# Shaping a minibinder for a NIPSNAP protein

The starting design is a 75-residue, three-helix minibinder that rests its first helix, third helix and tail against a NIPSNAP family protein from Bacillaceae.

Target: MIYELREYVASEDKVEALHKRFKDSTLPIFEKHHIVVKGFWTDHQNPGKLVYLCQFNSIEEQKAAWRSFGSDPEWIKIKQVSEANGSLVTSMTSTLLDPVDYTPQP

Starting design: QEEKLSASEQLEMYLKELLDLYDFYKDSPSFNSRAIRIITRLIDMIQNGREKGMDEEELAKKVEKQMDFLFQHLS

Folding the sequences together gives this model.
């Protein structure tokens, strides 16, 4: 089990467009490619920073999932149409995380 | 799967994938110039590295690492 924390900084004046793309397109396509999201947040002091946590069974599955997602013609078209006037994101970071055994259970 | 592709077979697979991806991006009404630049650079790395007789196992590992980076940044 491996987790991936992804952090996006939206481009100026594109915060709402980024969130709309995630809601309407990215999340349904994540489901198609077995990318399991555990949560979405914005940074309380920087609302233009979108943060979400993914879960994968292994690092090999994490790599395969992003490969199938990134090569999906449906996603490629959506990304290019939504970014016709520039990227929605100025920066993105990814941190791979191993679970620890003391995480409280729900 | 339990694939045991040779380095040469891996490089051919990567090249085909990158060329297909390039075709998708270049036919868009708008370019993502960062994605196209990275894809083009990887295609060039494979073709030039093989032409120059680089160690294909090392080349395949280098290309794979950069393809992982590319795909993780296409979302």

On the binder's first helix, E17 forms a salt bridge with target R67, while F24 and Y25 lean on target I76. On its third, D68 pairs with target K63, and F71 lies across target R67, G70 and S71. The binder's last residue, S75, hydrogen-bonds to target R6 and Y8.

All structures and effects on binding here are computed estimates, not measurements. Each design adds swaps to the template, the best design so far.

## 1. F24A, E64L and F71Y

Is binding diminished in the design with F24A, E64L and F71Y? No, it is predicted to be enhanced, and this becomes the template.

On the third helix, binder Y71 keeps phenylalanine's contacts and adds target W66, while binder L64 grazes target R67. On the first, the smaller A24 gives up target P73 but still meets target I76, and binder A24 and Y25 gain backbone hydrogen bonds to target Q80. Both helices may fit more closely, though no swap can be credited alone.

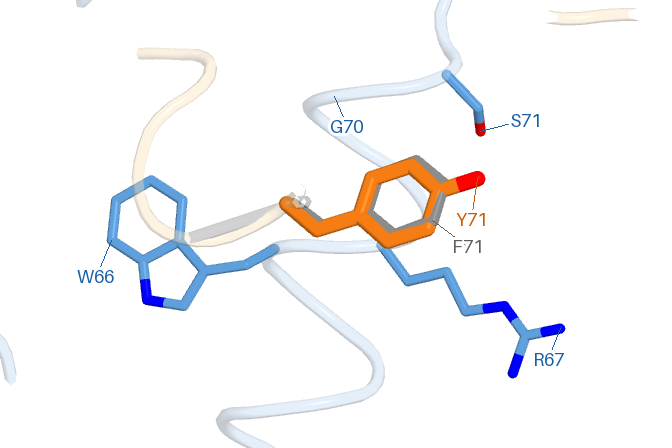
F71Y beside target W66, R67, G70 and S71, with the old side chain gray, the new one orange and target residues blue. Only one of the repeated predictions is pictured each time, with dashes for its possible hydrogen bonds; the text goes by what most predictions agree on, which may be fewer bonds.

## 2. D68E

Does D68E leave binding unchanged? Yes, predicted binding is about the same, and the template stays.

The longer acid on the third helix keeps the salt bridge to target K63, suggesting that either length serves. Elsewhere, binder E2 gains a salt bridge to target R67, while binder Y25 loses its bond to target Q80 and binder S30 leaves target A84.

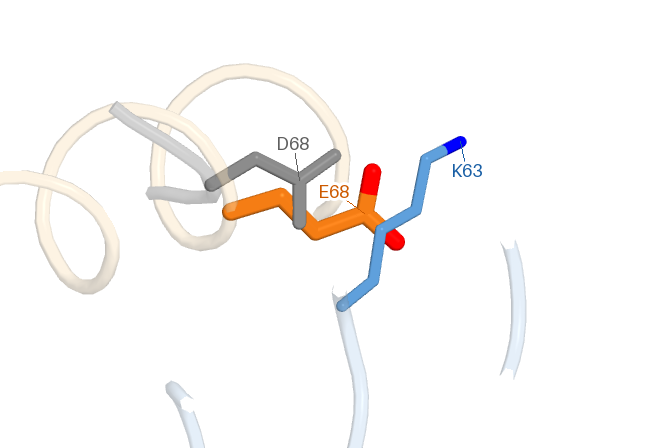
D68E beside target K63.

## 3. A24I

Does A24I render the binder less effective? Yes, it is predicted to bind less well, so alanine stays.

Isoleucine still touches target I76, but the backbone bonds from binder positions 24 and 25 to target Q80 disappear. The original phenylalanine lacks them too, so a small side chain probably lets the first helix approach more closely.

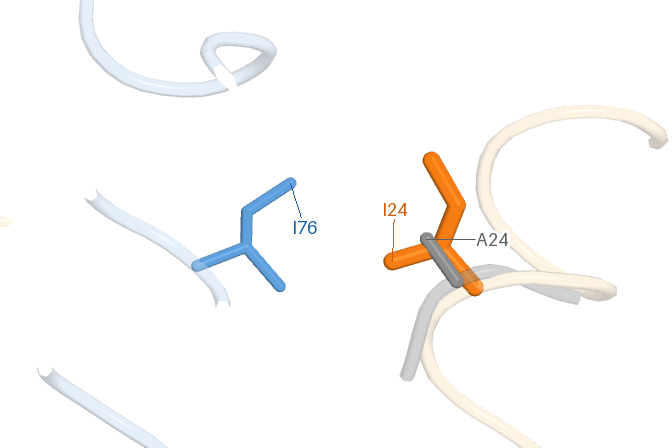
A24I beside target I76.

## 4. K26R

Is binding lost with K26R? No, the prediction is a gain, and R26 joins the template.

Both side chains are positive, and neither makes steady contact with the target from this spot on the first helix. The contacts do not explain the improvement.

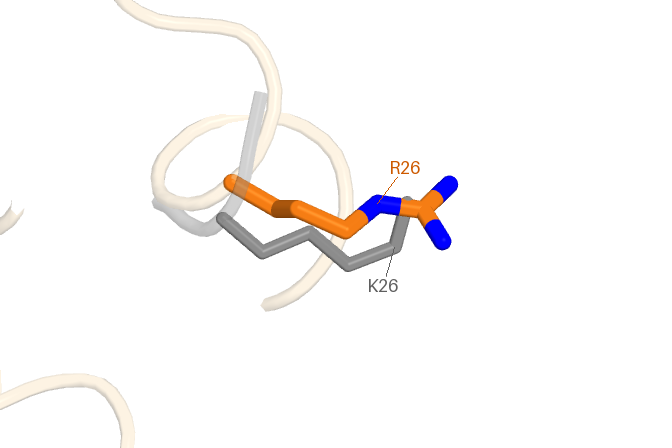
K26R, with no target residue close enough to draw.

## 5. L21D, Y25E and N32D

How does the design with L21D, Y25E and N32D stack up against the template? It falls far behind in predicted binding and is dropped.

In the template, binder L21 touches target S71, binder Y25 lies against target I76, K79 and Q80, and binder N32 hydrogen-bonds to that same glutamine. The new design cannot be reliably placed on the target. Burying acids in place of leucine and tyrosine is plausibly costly, but the swaps' effects cannot be separated.

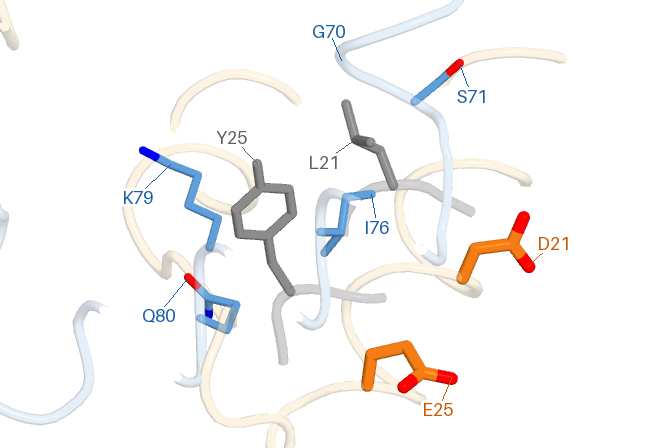
Y25E and L21D, laid onto the template's pose, beside target G70, S71, I76, K79 and Q80.

## 6. D55S

Does D55S cost anything in binding? No, modelled binding roughly holds, and the template is kept.

This binder loop position has no lasting contact with the target as either residue, which may be why removing its charge matters little.

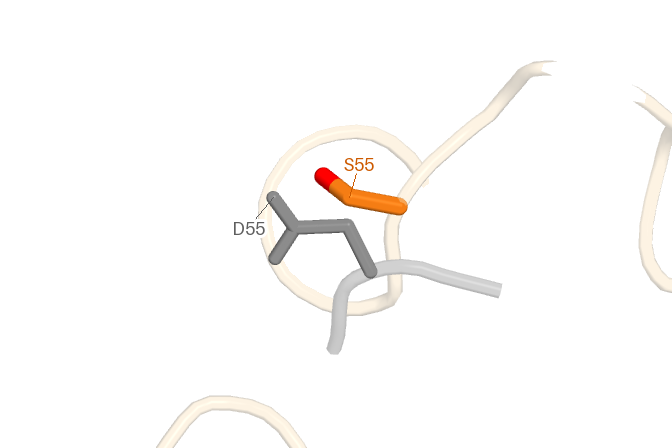
D55S, with no target residue near enough to show.

## 7. Y71Q

Is binding diminished in the Y71Q design? Yes, predicted binding is greatly diminished, so tyrosine stays.

Binder Y71 covers target W66, R67, G70 and S71, whereas glutamine yields no dependable binding arrangement. Glycine leaves a shallow opening on a helix, and a broad, flat ring probably fills the one at target G70 better than a flexible, polar amide.

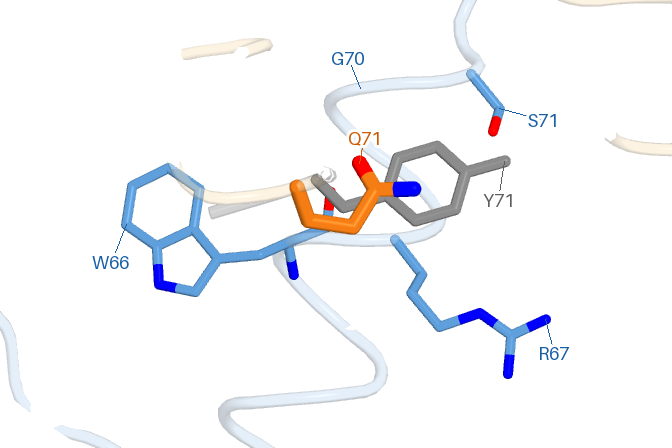
Y71Q beside target W66, R67, G70 and S71.

## 8. S30M, F31L and Y71L

Do S30M, F31L and Y71L leave binding unchanged? No, computed binding goes down sharply, and none is kept.

The swaps remove the binder's S30 hydroxyl, which bonds to the backbone of target Q80, and its Y71 ring. Binder F31 has no steady contact to lose. The design finds no convincing placement, which fits a need for an aromatic at binder position 71, though the loop swaps may contribute.

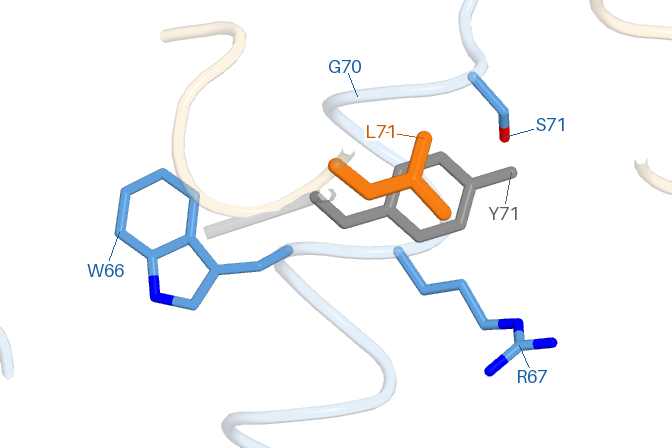
Y71L beside target W66, R67, G70 and S71.

## 9. S8A, S28H and I38V

Do S8A, S28H and I38V render the binder less effective? No, it is predicted to be more effective, and all three enter the template.

In the loop after the first helix, binder S28 touches only target Q80. Histidine also reaches target K77 and adds a backbone bond to target Q80. Binder S30 now meets target E83, and binder F31 touches target N85 and bonds backbone to backbone with target A84, although binder Y25 loses its bond to target Q80. A better-seated loop is a likely explanation, but binder A8 and V38, both off the interface, could help indirectly.

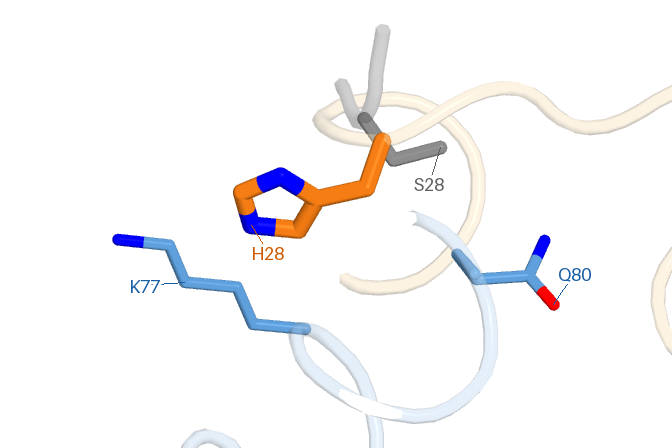
S28H beside target K77 and Q80.

## 10. Y25R

Is binding lost with Y25R? Yes, it declines steeply in the prediction, and tyrosine stays.

Arginine keeps target I76 and bonds to the backbone of target G70, but no longer covers target K79 and Q80. Binder H28 also leaves target K77, and binder H28 and S30 lose their bonds to target Q80. The ring seems to support the neighbouring loop in a way a flexible, charged chain cannot.

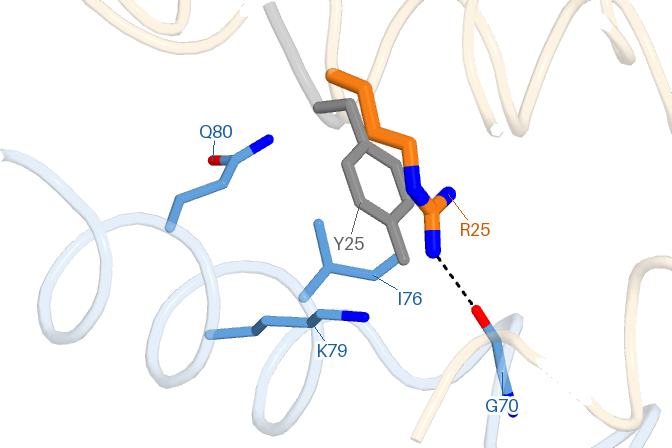
Y25R beside target G70, I76, K79 and Q80.

## 11. E57D, D68Q and S75N

How does the design with E57D, D68Q and S75N compare with the template? Its expected binding is far behind, so it is set aside.

Neutral binder Q68 touches target K63 without the salt bridge. At the tail, binder N75 trades serine's side-chain bonds to target R6 and Y8 for a backbone bond to target Y8 and a bond to target W75. The binder's H28 and F31 lose backbone bonds too, while its position 57 stays off the interface. Either the lost charge or the altered tail could be responsible.

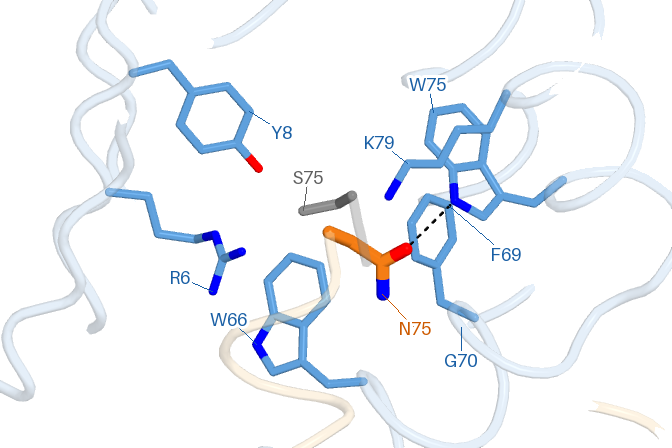
S75N among target R6, Y8, F69 and W75.

## 12. M13A, S30E and S75N

Do M13A, S30E and S75N cost anything in binding? Yes, the predicted loss is large, and the template stands.

Binder E30 abandons serine's contacts with target Q80 and E83, perhaps repelled by the latter's negative charge. Binder N75 again misses target R6, and binder Y25 and H28 lose some packing. M13A lies off the interface. Two poor designs sharing S75N cast suspicion on it, but neither isolates it.

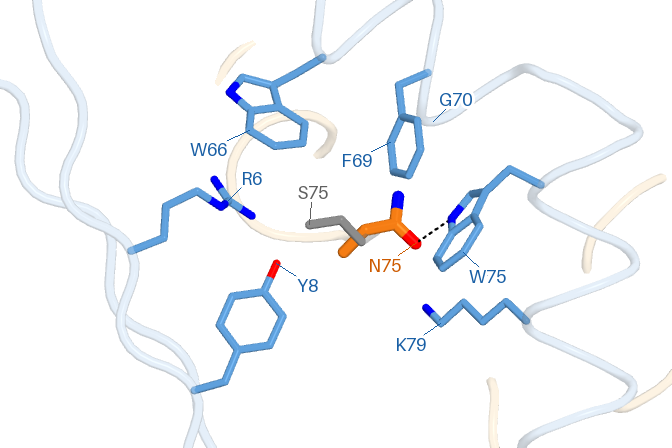
S75N in this design, near target R6, Y8, F69 and W75.

## 13. Q72A

Is binding diminished in the Q72A design? No, it is essentially undiminished in the model, and the template keeps glutamine.

This third-helix position holds target R6 through its backbone, which alanine can do equally well, so the side chain appears dispensable. Binder Y25 gains a bond to the backbone of target G70 without evident benefit.

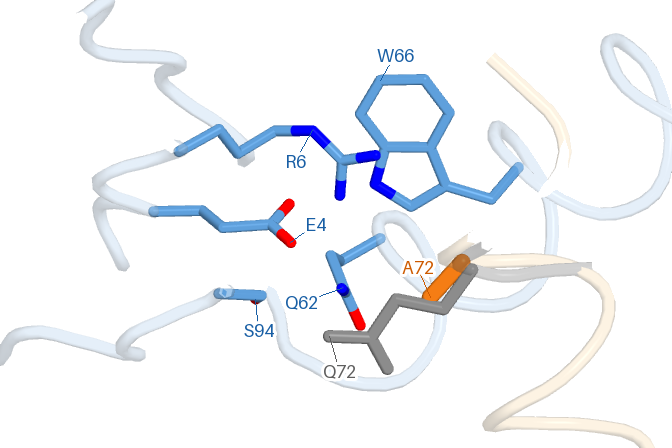
Q72A near target E4, R6, Q62, W66 and S94.

## 14. Y25F

Does Y25F leave binding unchanged? Yes, it is predicted to be about level, and tyrosine remains in the template.

Phenylalanine covers the same target residues, I76, K79 and Q80. Taken with Y25R, this suggests that the ring does the work and the hydroxyl is optional.

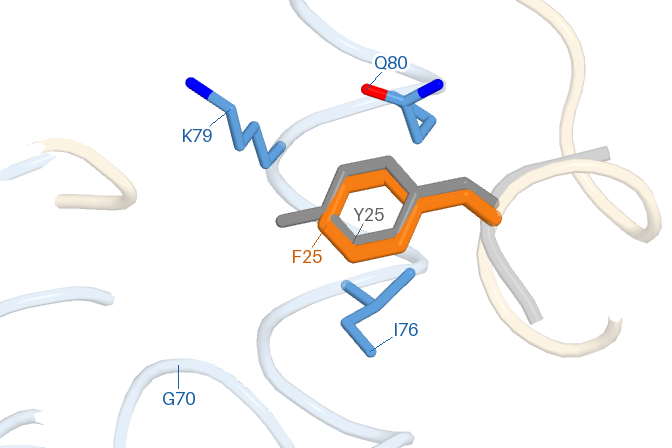
Y25F beside target G70, I76, K79 and Q80.

## 15. D23E

Does D23E render the binder less effective? No, it is expected to be about equally effective, and the template stays.

Neither acid engages the target steadily from this first-helix position, so a longer chain of the same charge presumably changes little.

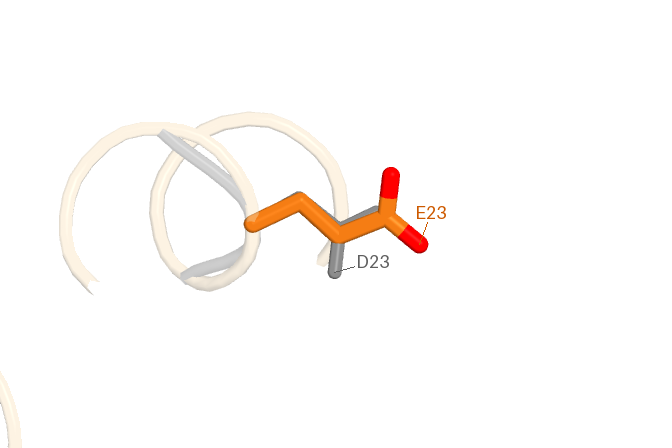
D23E, with no target residue within drawing distance.

## 16. H28F, Q72L and L74G

Is binding lost with H28F, Q72L and L74G? Yes, modelled binding declines greatly, and the swaps are discarded.

Binder F28 still touches target K77 and Q80 but lacks histidine's backbone bond. Binder L72 keeps its bond to target R6 and adds contact with target S94. Binder G74 gains a backbone bond to target K79 but loses leucine's fit against target G70. A floppier tail and a loosened loop are both plausible causes.

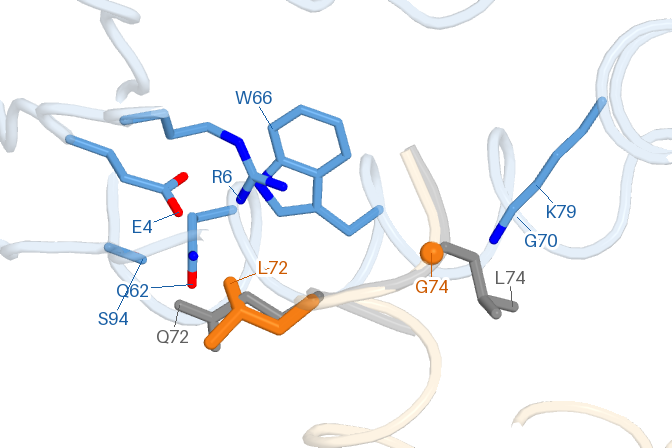
Q72L and L74G near target R6, G70, K79 and S94.

## What the target wants

The best design overall is design 9, predicted to bind far better than the start. It carries S8A, F24A, K26R, S28H, I38V, E64L and F71Y.

Final design: QEEKLSAAEQLEMYLKELLDLYDAYRDHPSFNSRAIRVITRLIDMIQNGREKGMDEEELAKKVLKQMDFLYQHLS

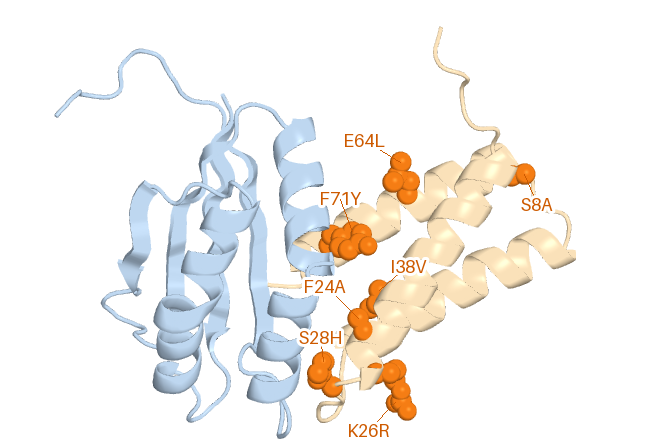
The final complex, with the target pale blue, the binder pale orange and side chains that differ from the start as orange spheres.

The predictions favor two aromatic anchors on the binder: tyrosine at 71, over target W66, R67 and G70, and tyrosine or phenylalanine at 25, against target I76, K79 and Q80. They prefer a small alanine at binder position 24 and, for unexplained reasons, arginine at 26. They also favor a binder loop with H28, S30 and F31 lying along the target from K77 to G86.

Less certainly, since the evidence comes from combined swaps, they favor an acid at binder position 68 facing target K63, and a binder tail with L74 for packing and S75 for hydrogen bonds to target R6 and Y8. Binder positions 23, 55 and 72 tolerate the single swaps tried. The predictions argue against adding bulk at binder position 24, replacing either ring with a charged or polar chain, and disturbing the hydrogen bonds of the loop or tail.